Redesigning a minibinder against an anti-sigma factor antagonist

The target was an anti-sigma factor antagonist from Actinophytocola sp.

Target sequence: MERVLLDLAQEMVGDAVVVRAAGEIDLVSAPEFRSHLERACAHATPPEHVVADLTGVSFLGSAGLSVLLDIDERCRNRHTPLRVVATSPGTVRPLQVTGLDRVLNVVASLTEVPRPR

Starting binder sequence: SLLALLLKYIQKYFPEEQARKLIKILLKLDAKGENQPITKEDLSEIAEIAGEALTQEDVEEIIEELEEFMSEEEKEVAEEFKEEFKEINN

Predicted structure:
Amino acid sequence: MERVLLDLAQEMVGDAVVVRAAGEIDLVSAPEFRSHLERACAHATPPEHVVADLTGVSFLGSAGLSVLLDIDERCRNRHTPLRVVATSPGTVRPLQVTGLDRVLNVVASLTEVPRPR
Amino acid sequence: SLLALLLKYIQKYFPEEQARKLIKILLKLDAKGENQPITKEDLSEIAEIAGEALTQEDVEEIIEELEEFMSEEEKEVAEEFKEEFKEINN
Repeated sequence: MERVLLDLAQEMVGDAVVVRAAGEIDLVSAPEFRSHLERACAHATPPEHVVADLTGVSFLGSAGLSVLLDIDERCRNRHTPLRVVATSPGTVRPLQVTGLDRVLNVVASLTEVPRPR
Repeated sequence: SLLALLLKYIQKYFPEEQARKLIKILLKLDAKGENQPITKEDLSEIAEIAGEALTQEDVEEIIEELEEFMSEEEKEVAEEFKEEFKEINN
């Protein structure tokens, strides 16, 4: 029996270092999610920014939310801010219910302008 | 859920830096909660950070307001937290 793991890929899209995720982000998969985002954050240099593209994510648990919050802080400190692309109920609802959609820069696509703060 | 309510209260009442610390702790505890009990050390850490912004009266009022959304187990943890908060911040 093999667990279906989170699929992760990194690519450059314009001025964005994009980490594309597909699958479930839970306690088991969160370390790999964190590792990829940390690498993206370290790779980005201003004026670049980092994108966590969760379009393919069907479940975003508390462990994944914690990773996003931690990476958001790191990217902000490096002046390469994090954007989170969330479109599915499995990602949008956890962000909205917890209020973290107001803490994180959540957008519907890679090209959407960040919300005013 | 109680977690969602707590996270929203924290975002409303705490400065951003303190709020992020508390939110991170609570999310980590929630991720592990099915497999591990909340320890006194966990409560002490939360109490230290919360004490920077809240008084004992504030904590008791928040817990009273949220009590109707708590399970019996959560109520026991809340009582333990009130005691820990008092020990650390008073």

All structures and outcomes described here came from computation, and none was measured in an experiment.

The first round put phenylalanine in place of Leu7, in the binder's first helix, and the variant was predicted to bind more tightly than the starting design. Leucine had rested against the target's Thr98 alone, whereas the ring reached both Val97 and Thr98, plausibly covering more nonpolar surface. Elsewhere, the binder's Arg20 gained packing and a backbone hydrogen bond with target Val103, while binder Lys8 left target Thr98 and Gly99, and binder Gln11 lost its hydrogen bond to the Thr98 backbone. This design became the current lead.

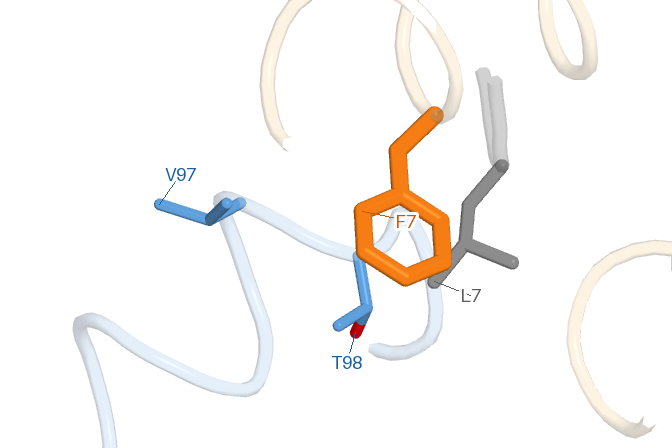
Phenylalanine (orange) in place of the binder's Leu7 (gray), with target residues Val97 and Thr98 in blue. Dashes in these pictures mark polar contacts in a single prediction; the description keeps to bonds found in a majority of the models.

Valine in place of Arg20, in the binder's second helix, left predicted binding about the same. Arginine had formed a salt bridge with the target's Asp72 and a hydrogen bond to its Val103 backbone, but it also lay near the positive charge of target Arg76. Valine kept only the packing against Leu69 and Val103, so relief from repulsion may have offset the lost polar contacts. The current lead kept its arginine.

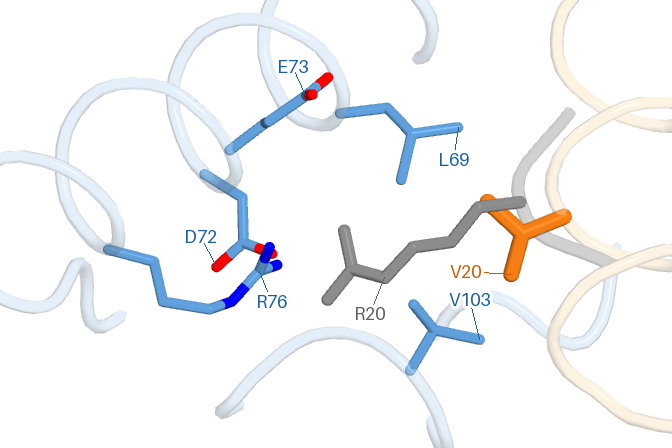
Valine in place of Arg20, with the target's Leu69, Asp72, Glu73, Arg76 and Val103.

With arginine in place of Glu16, a turn earlier on that helix, the binder was predicted to bind more weakly. Glutamate had paired with the target's Arg76, and the new arginine instead hydrogen-bonded to the backbone of target Val103. Binder Gln11 also gained a bond to the target's Val97 backbone. These additions apparently did not make up for reversing a charge close to Arg76.

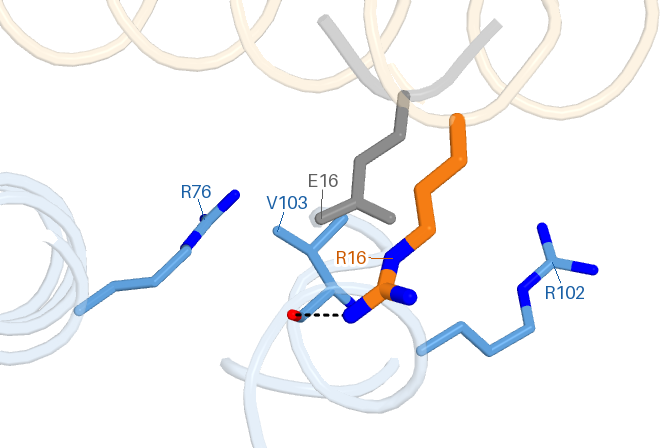
Arginine in place of Glu16, with the target's Arg76, Arg102 and Val103.

The fourth round, methionine in place of Ala31 in the binder's second helix, was predicted to stabilize the complex. Alanine had only grazed the target's Ser62, while methionine lay against both Ser62 and Ala63. A long, flexible side chain probably suited these small residues because it could reach across and settle over them. The current lead now carried Phe7 and Met31.

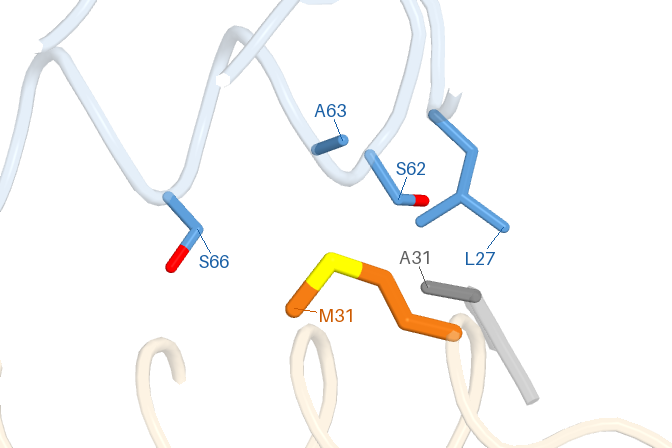
Methionine in place of Ala31, with the target's Ser62, Ala63 and Ser66.

Methionine in place of the binder's Arg20 was strongly disfavored by the calculation. It touched the target's Leu69 and Val103 but gave up the Asp72 salt bridge and the backbone hydrogen bond. Valine had made much the same trade without penalty, although before Met31 was present, so the contacts alone did not explain this large loss.

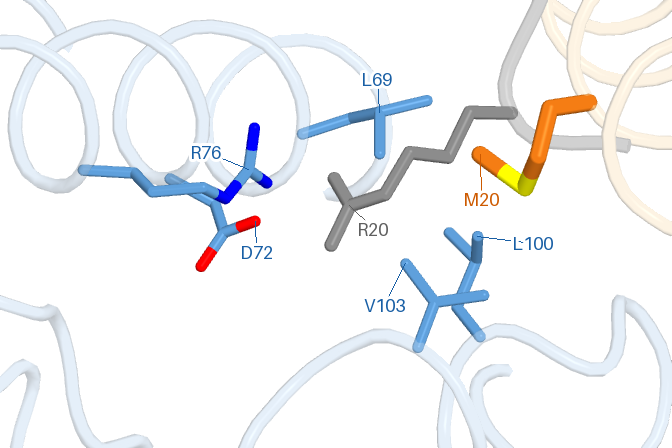
Methionine in place of Arg20, with the target's Leu69, Asp72, Arg76, Leu100 and Val103.

Next came glutamate in place of Arg20, and this binder was predicted to bind much more weakly. It could not be placed reliably on the target, so its contacts were unknown. A negative side chain facing the target's Asp72, arginine's former partner, could have been repelled, but that remained an inference.

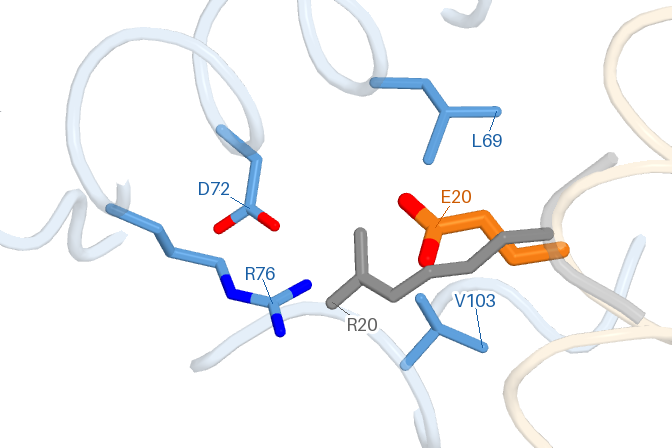
Glutamate in place of Arg20, overlaid on the earlier design's pose, with the target's Leu69, Asp72, Arg76 and Val103.

Alanine in place of Ile23, in the binder's second helix, was predicted to destabilize the complex greatly. In the current lead, isoleucine nestled against the target's Leu100, whereas alanine's lone methyl group scarcely reached Leu100 or Leu69. Binder Phe7 also lost contact with target Val97. The replacement probably left a hollow in a hydrophobic patch, which a regained salt bridge between binder Glu16 and target Arg76 could not offset.

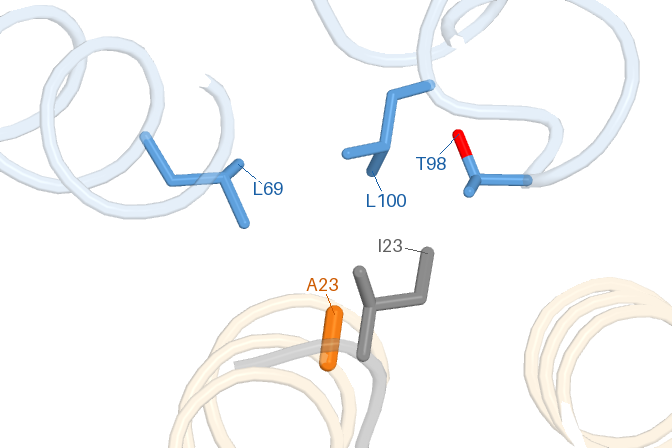
Alanine in place of Ile23, with the target's Leu69, Thr98 and Leu100.

In the eighth round, glycine in place of the binder's Arg20 was heavily disfavored by the calculation. No dependable arrangement of the complex emerged. Glycine had no side chain to supply either arginine's polar contacts or the packing that valine had retained, and its flexibility may also have loosened the helix.

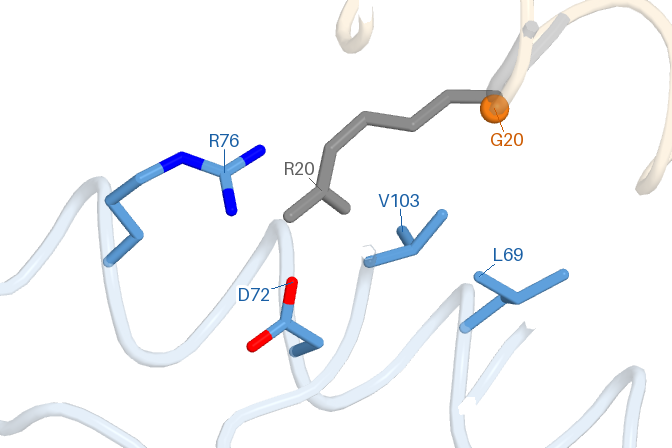
Glycine in place of Arg20, with the target's Leu69, Asp72, Arg76 and Val103.

A binder with tryptophan in place of Leu27, in the second helix, was predicted to bind far more weakly. Leucine had fitted against Ser62, Leu65 and Ser66 on a target helix. The variant's position on the target was uncertain, but a reasonable guess was that the bulky indole ring could not fit where the two helices met.

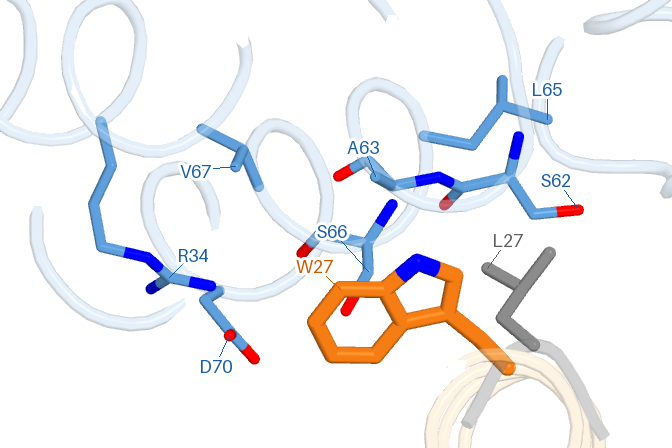
Tryptophan in place of the binder's Leu27, overlaid on the earlier design's pose, with target residues including Ser62, Leu65 and Ser66.

Tyrosine in place of Lys24, also in the binder's second helix, was predicted to destabilize the complex. Lysine had done two jobs, lying against the target's Leu69 and forming a salt bridge with its Asp70. Tyrosine touched both residues but carried no charge, which suggested that the ion pair mattered beyond simple contact.

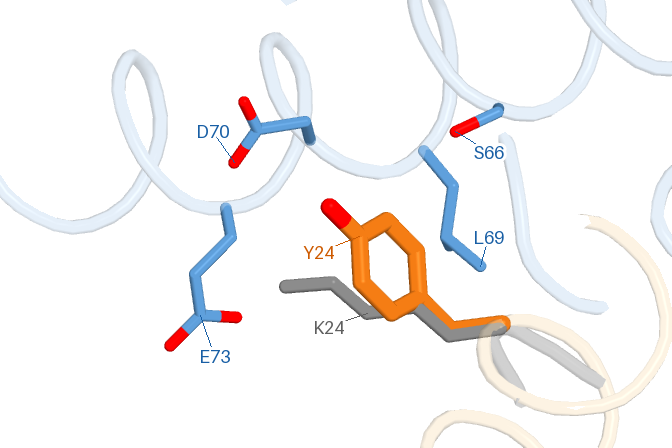
Tyrosine in place of Lys24, with the target's Ser66, Leu69, Asp70 and Glu73.

The eleventh round put glutamine in place of Arg20, and the binder was predicted to bind much more weakly. Only the packing on target Val103 survived. Glutamine offered neither arginine's salt bridge and hydrogen bond nor valine's contact with target Leu69. That may have contributed, though methionine had reached Leu69 and still fared poorly.

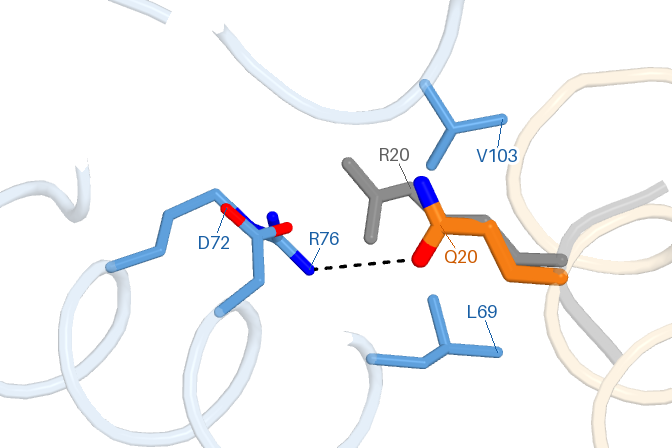
Glutamine in place of Arg20, with the target's Leu69, Asp72, Arg76 and Val103.

Glutamate in place of Ala4, in the binder's first helix, was neither favored nor disfavored by the calculation. Alanine had just brushed the target's Val97, and glutamate made fuller contact with it. A charged group presumably gained little beside a nonpolar side chain, and the current lead retained Ala4.

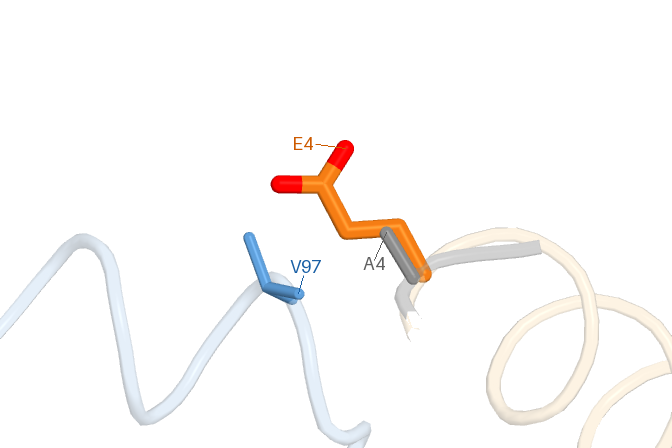
Glutamate in place of Ala4, with the target's Val97.

Tryptophan in place of the binder's Glu16 was predicted to destabilize the complex severely. Glutamate made only glancing contact with the target's Arg76 and Val103 in the current lead, and tryptophan found no lasting partner. Meanwhile, binder Arg20 shifted its hydrogen bond from the backbone of target Val103 to that of Leu69. The cost may therefore have been indirect, with the large ring disturbing its neighbor.

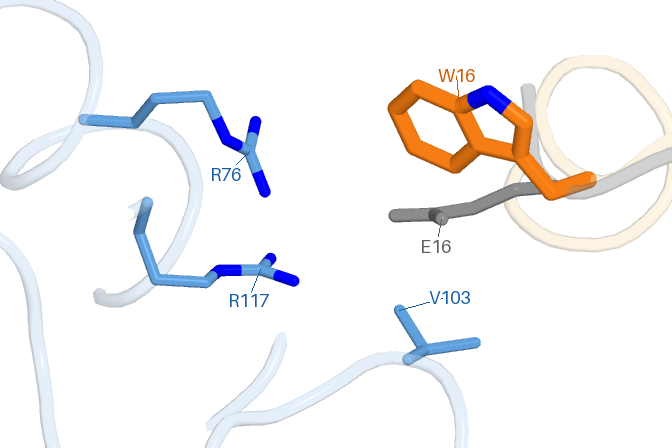
Tryptophan in place of Glu16, with the target's Arg76, Val103 and Arg117.

Leucine in place of Phe7 restored the starting residue, and the binder was predicted to bind far more weakly. Leucine kept the contact with target Thr98 but lost Val97. This mirrored the first round, now with Met31 present and no contact changes elsewhere, and supported the idea that the ring's value lay in spanning both residues.

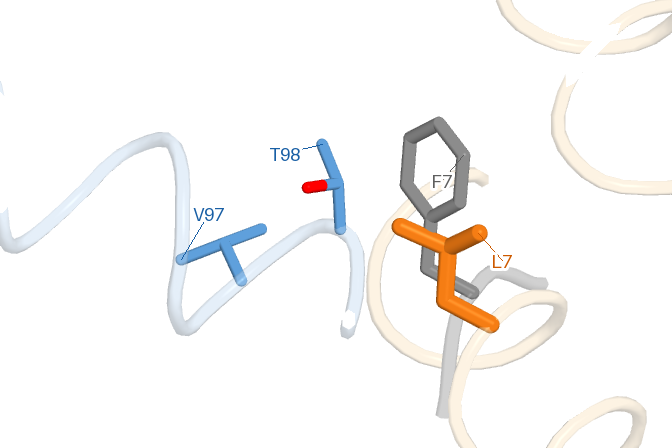
Leucine in place of Phe7, with the target's Val97 and Thr98.

The calculation disfavored glycine in place of the binder's Met31. Methionine's contacts with the target's Ser62 and Ala63 disappeared, and glycine made no consistent contact of its own. Together with the earlier comparison to alanine, this suggested that the position needed a side chain long enough to reach the target.

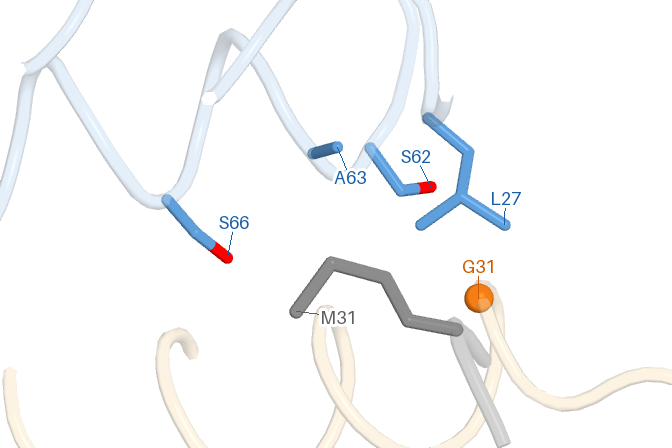
Glycine in place of Met31, with the target's Ser62, Ala63 and Ser66.

With serine in place of Gln11, in the first helix, the binder was predicted to bind more weakly. Glutamine had lain over Gly99 in a target loop, and the replacement exchanged this for a backbone hydrogen bond with target Arg102. Binder Arg20 came up against target Arg76, while binder Phe7 slipped off target Val97. The lost packing probably outweighed the new bond.

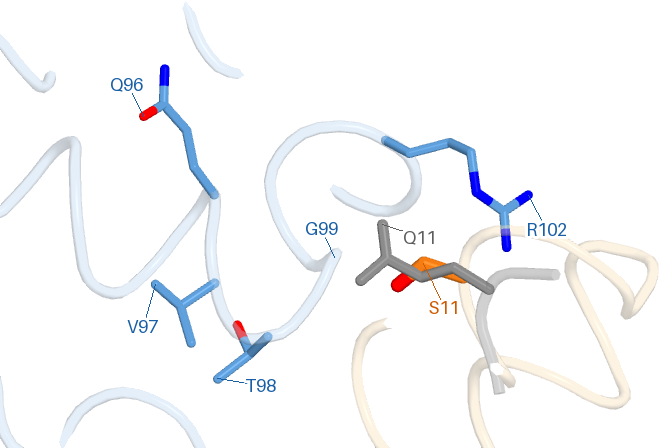
Serine in place of Gln11, with the target's Val97, Thr98, Gly99 and Arg102.

Tyrosine in place of the binder's Gln11 was strongly disfavored by the calculation. The ring kept the contact with target Gly99 and added Val103, but binder Phe7 lost target Val97, and binder Arg20 lost its hydrogen bond to the Val103 backbone. Both a smaller and a larger residue had thus cost Phe7 a contact, hinting that glutamine's size let its neighbors sit well.

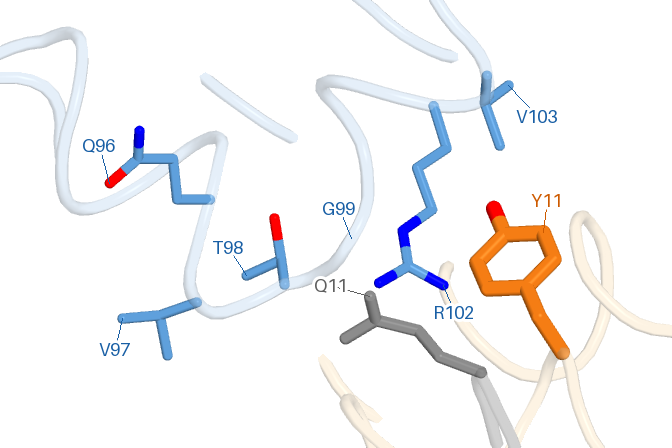
Tyrosine in place of Gln11, with the target's Val97, Gly99, Arg102 and Val103.

The best design overall was the one from the fourth round, with phenylalanine in place of Leu7 and methionine in place of Ala31. It was predicted to bind far more tightly than the starting design, and its interface was modelled with confidence.

Final binder sequence: SLLALLFKYIQKYFPEEQARKLIKILLKLDMKGENQPITKEDLSEIAEIAGEALTQEDVEEIIEELEEFMSEEEKEVAEEFKEEFKEINN

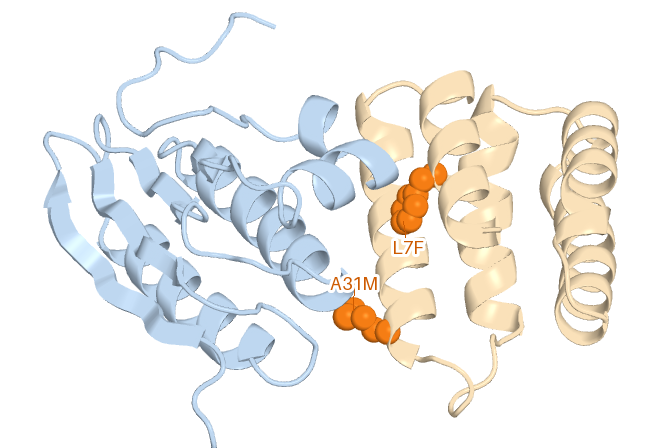
The final complex, with the target in pale blue, the binder in pale orange, and the changed side chains, Phe7 and Met31, as orange spheres.

Against this target, the predictions favored well-fitted nonpolar side chains on the binder: an aromatic ring at position 7 across the target's Val97 and Thr98, isoleucine at 23 against its Leu100, leucine at 27 against its Ser62, Leu65 and Ser66, and methionine at 31 reaching its Ser62 and Ala63. Around these, they favored binder Gln11 over target Gly99, the positive charge of binder Lys24 toward target Asp70, and glutamate at 16 near target Arg76. Binder Arg20 engaged the target's Asp72 and Val103, and among its replacements only valine matched it. Binder Asp30 hydrogen-bonded to target Ser62, but its importance went untested.

The predictions argued against trimming binder positions 7, 11, 23 or 31, placing large rings at 11, 16, 24 or 27, and reversing the charge at 16 or 20. They favored added bulk where it extended nonpolar side chains onto nearby target surface, as at positions 7 and 31.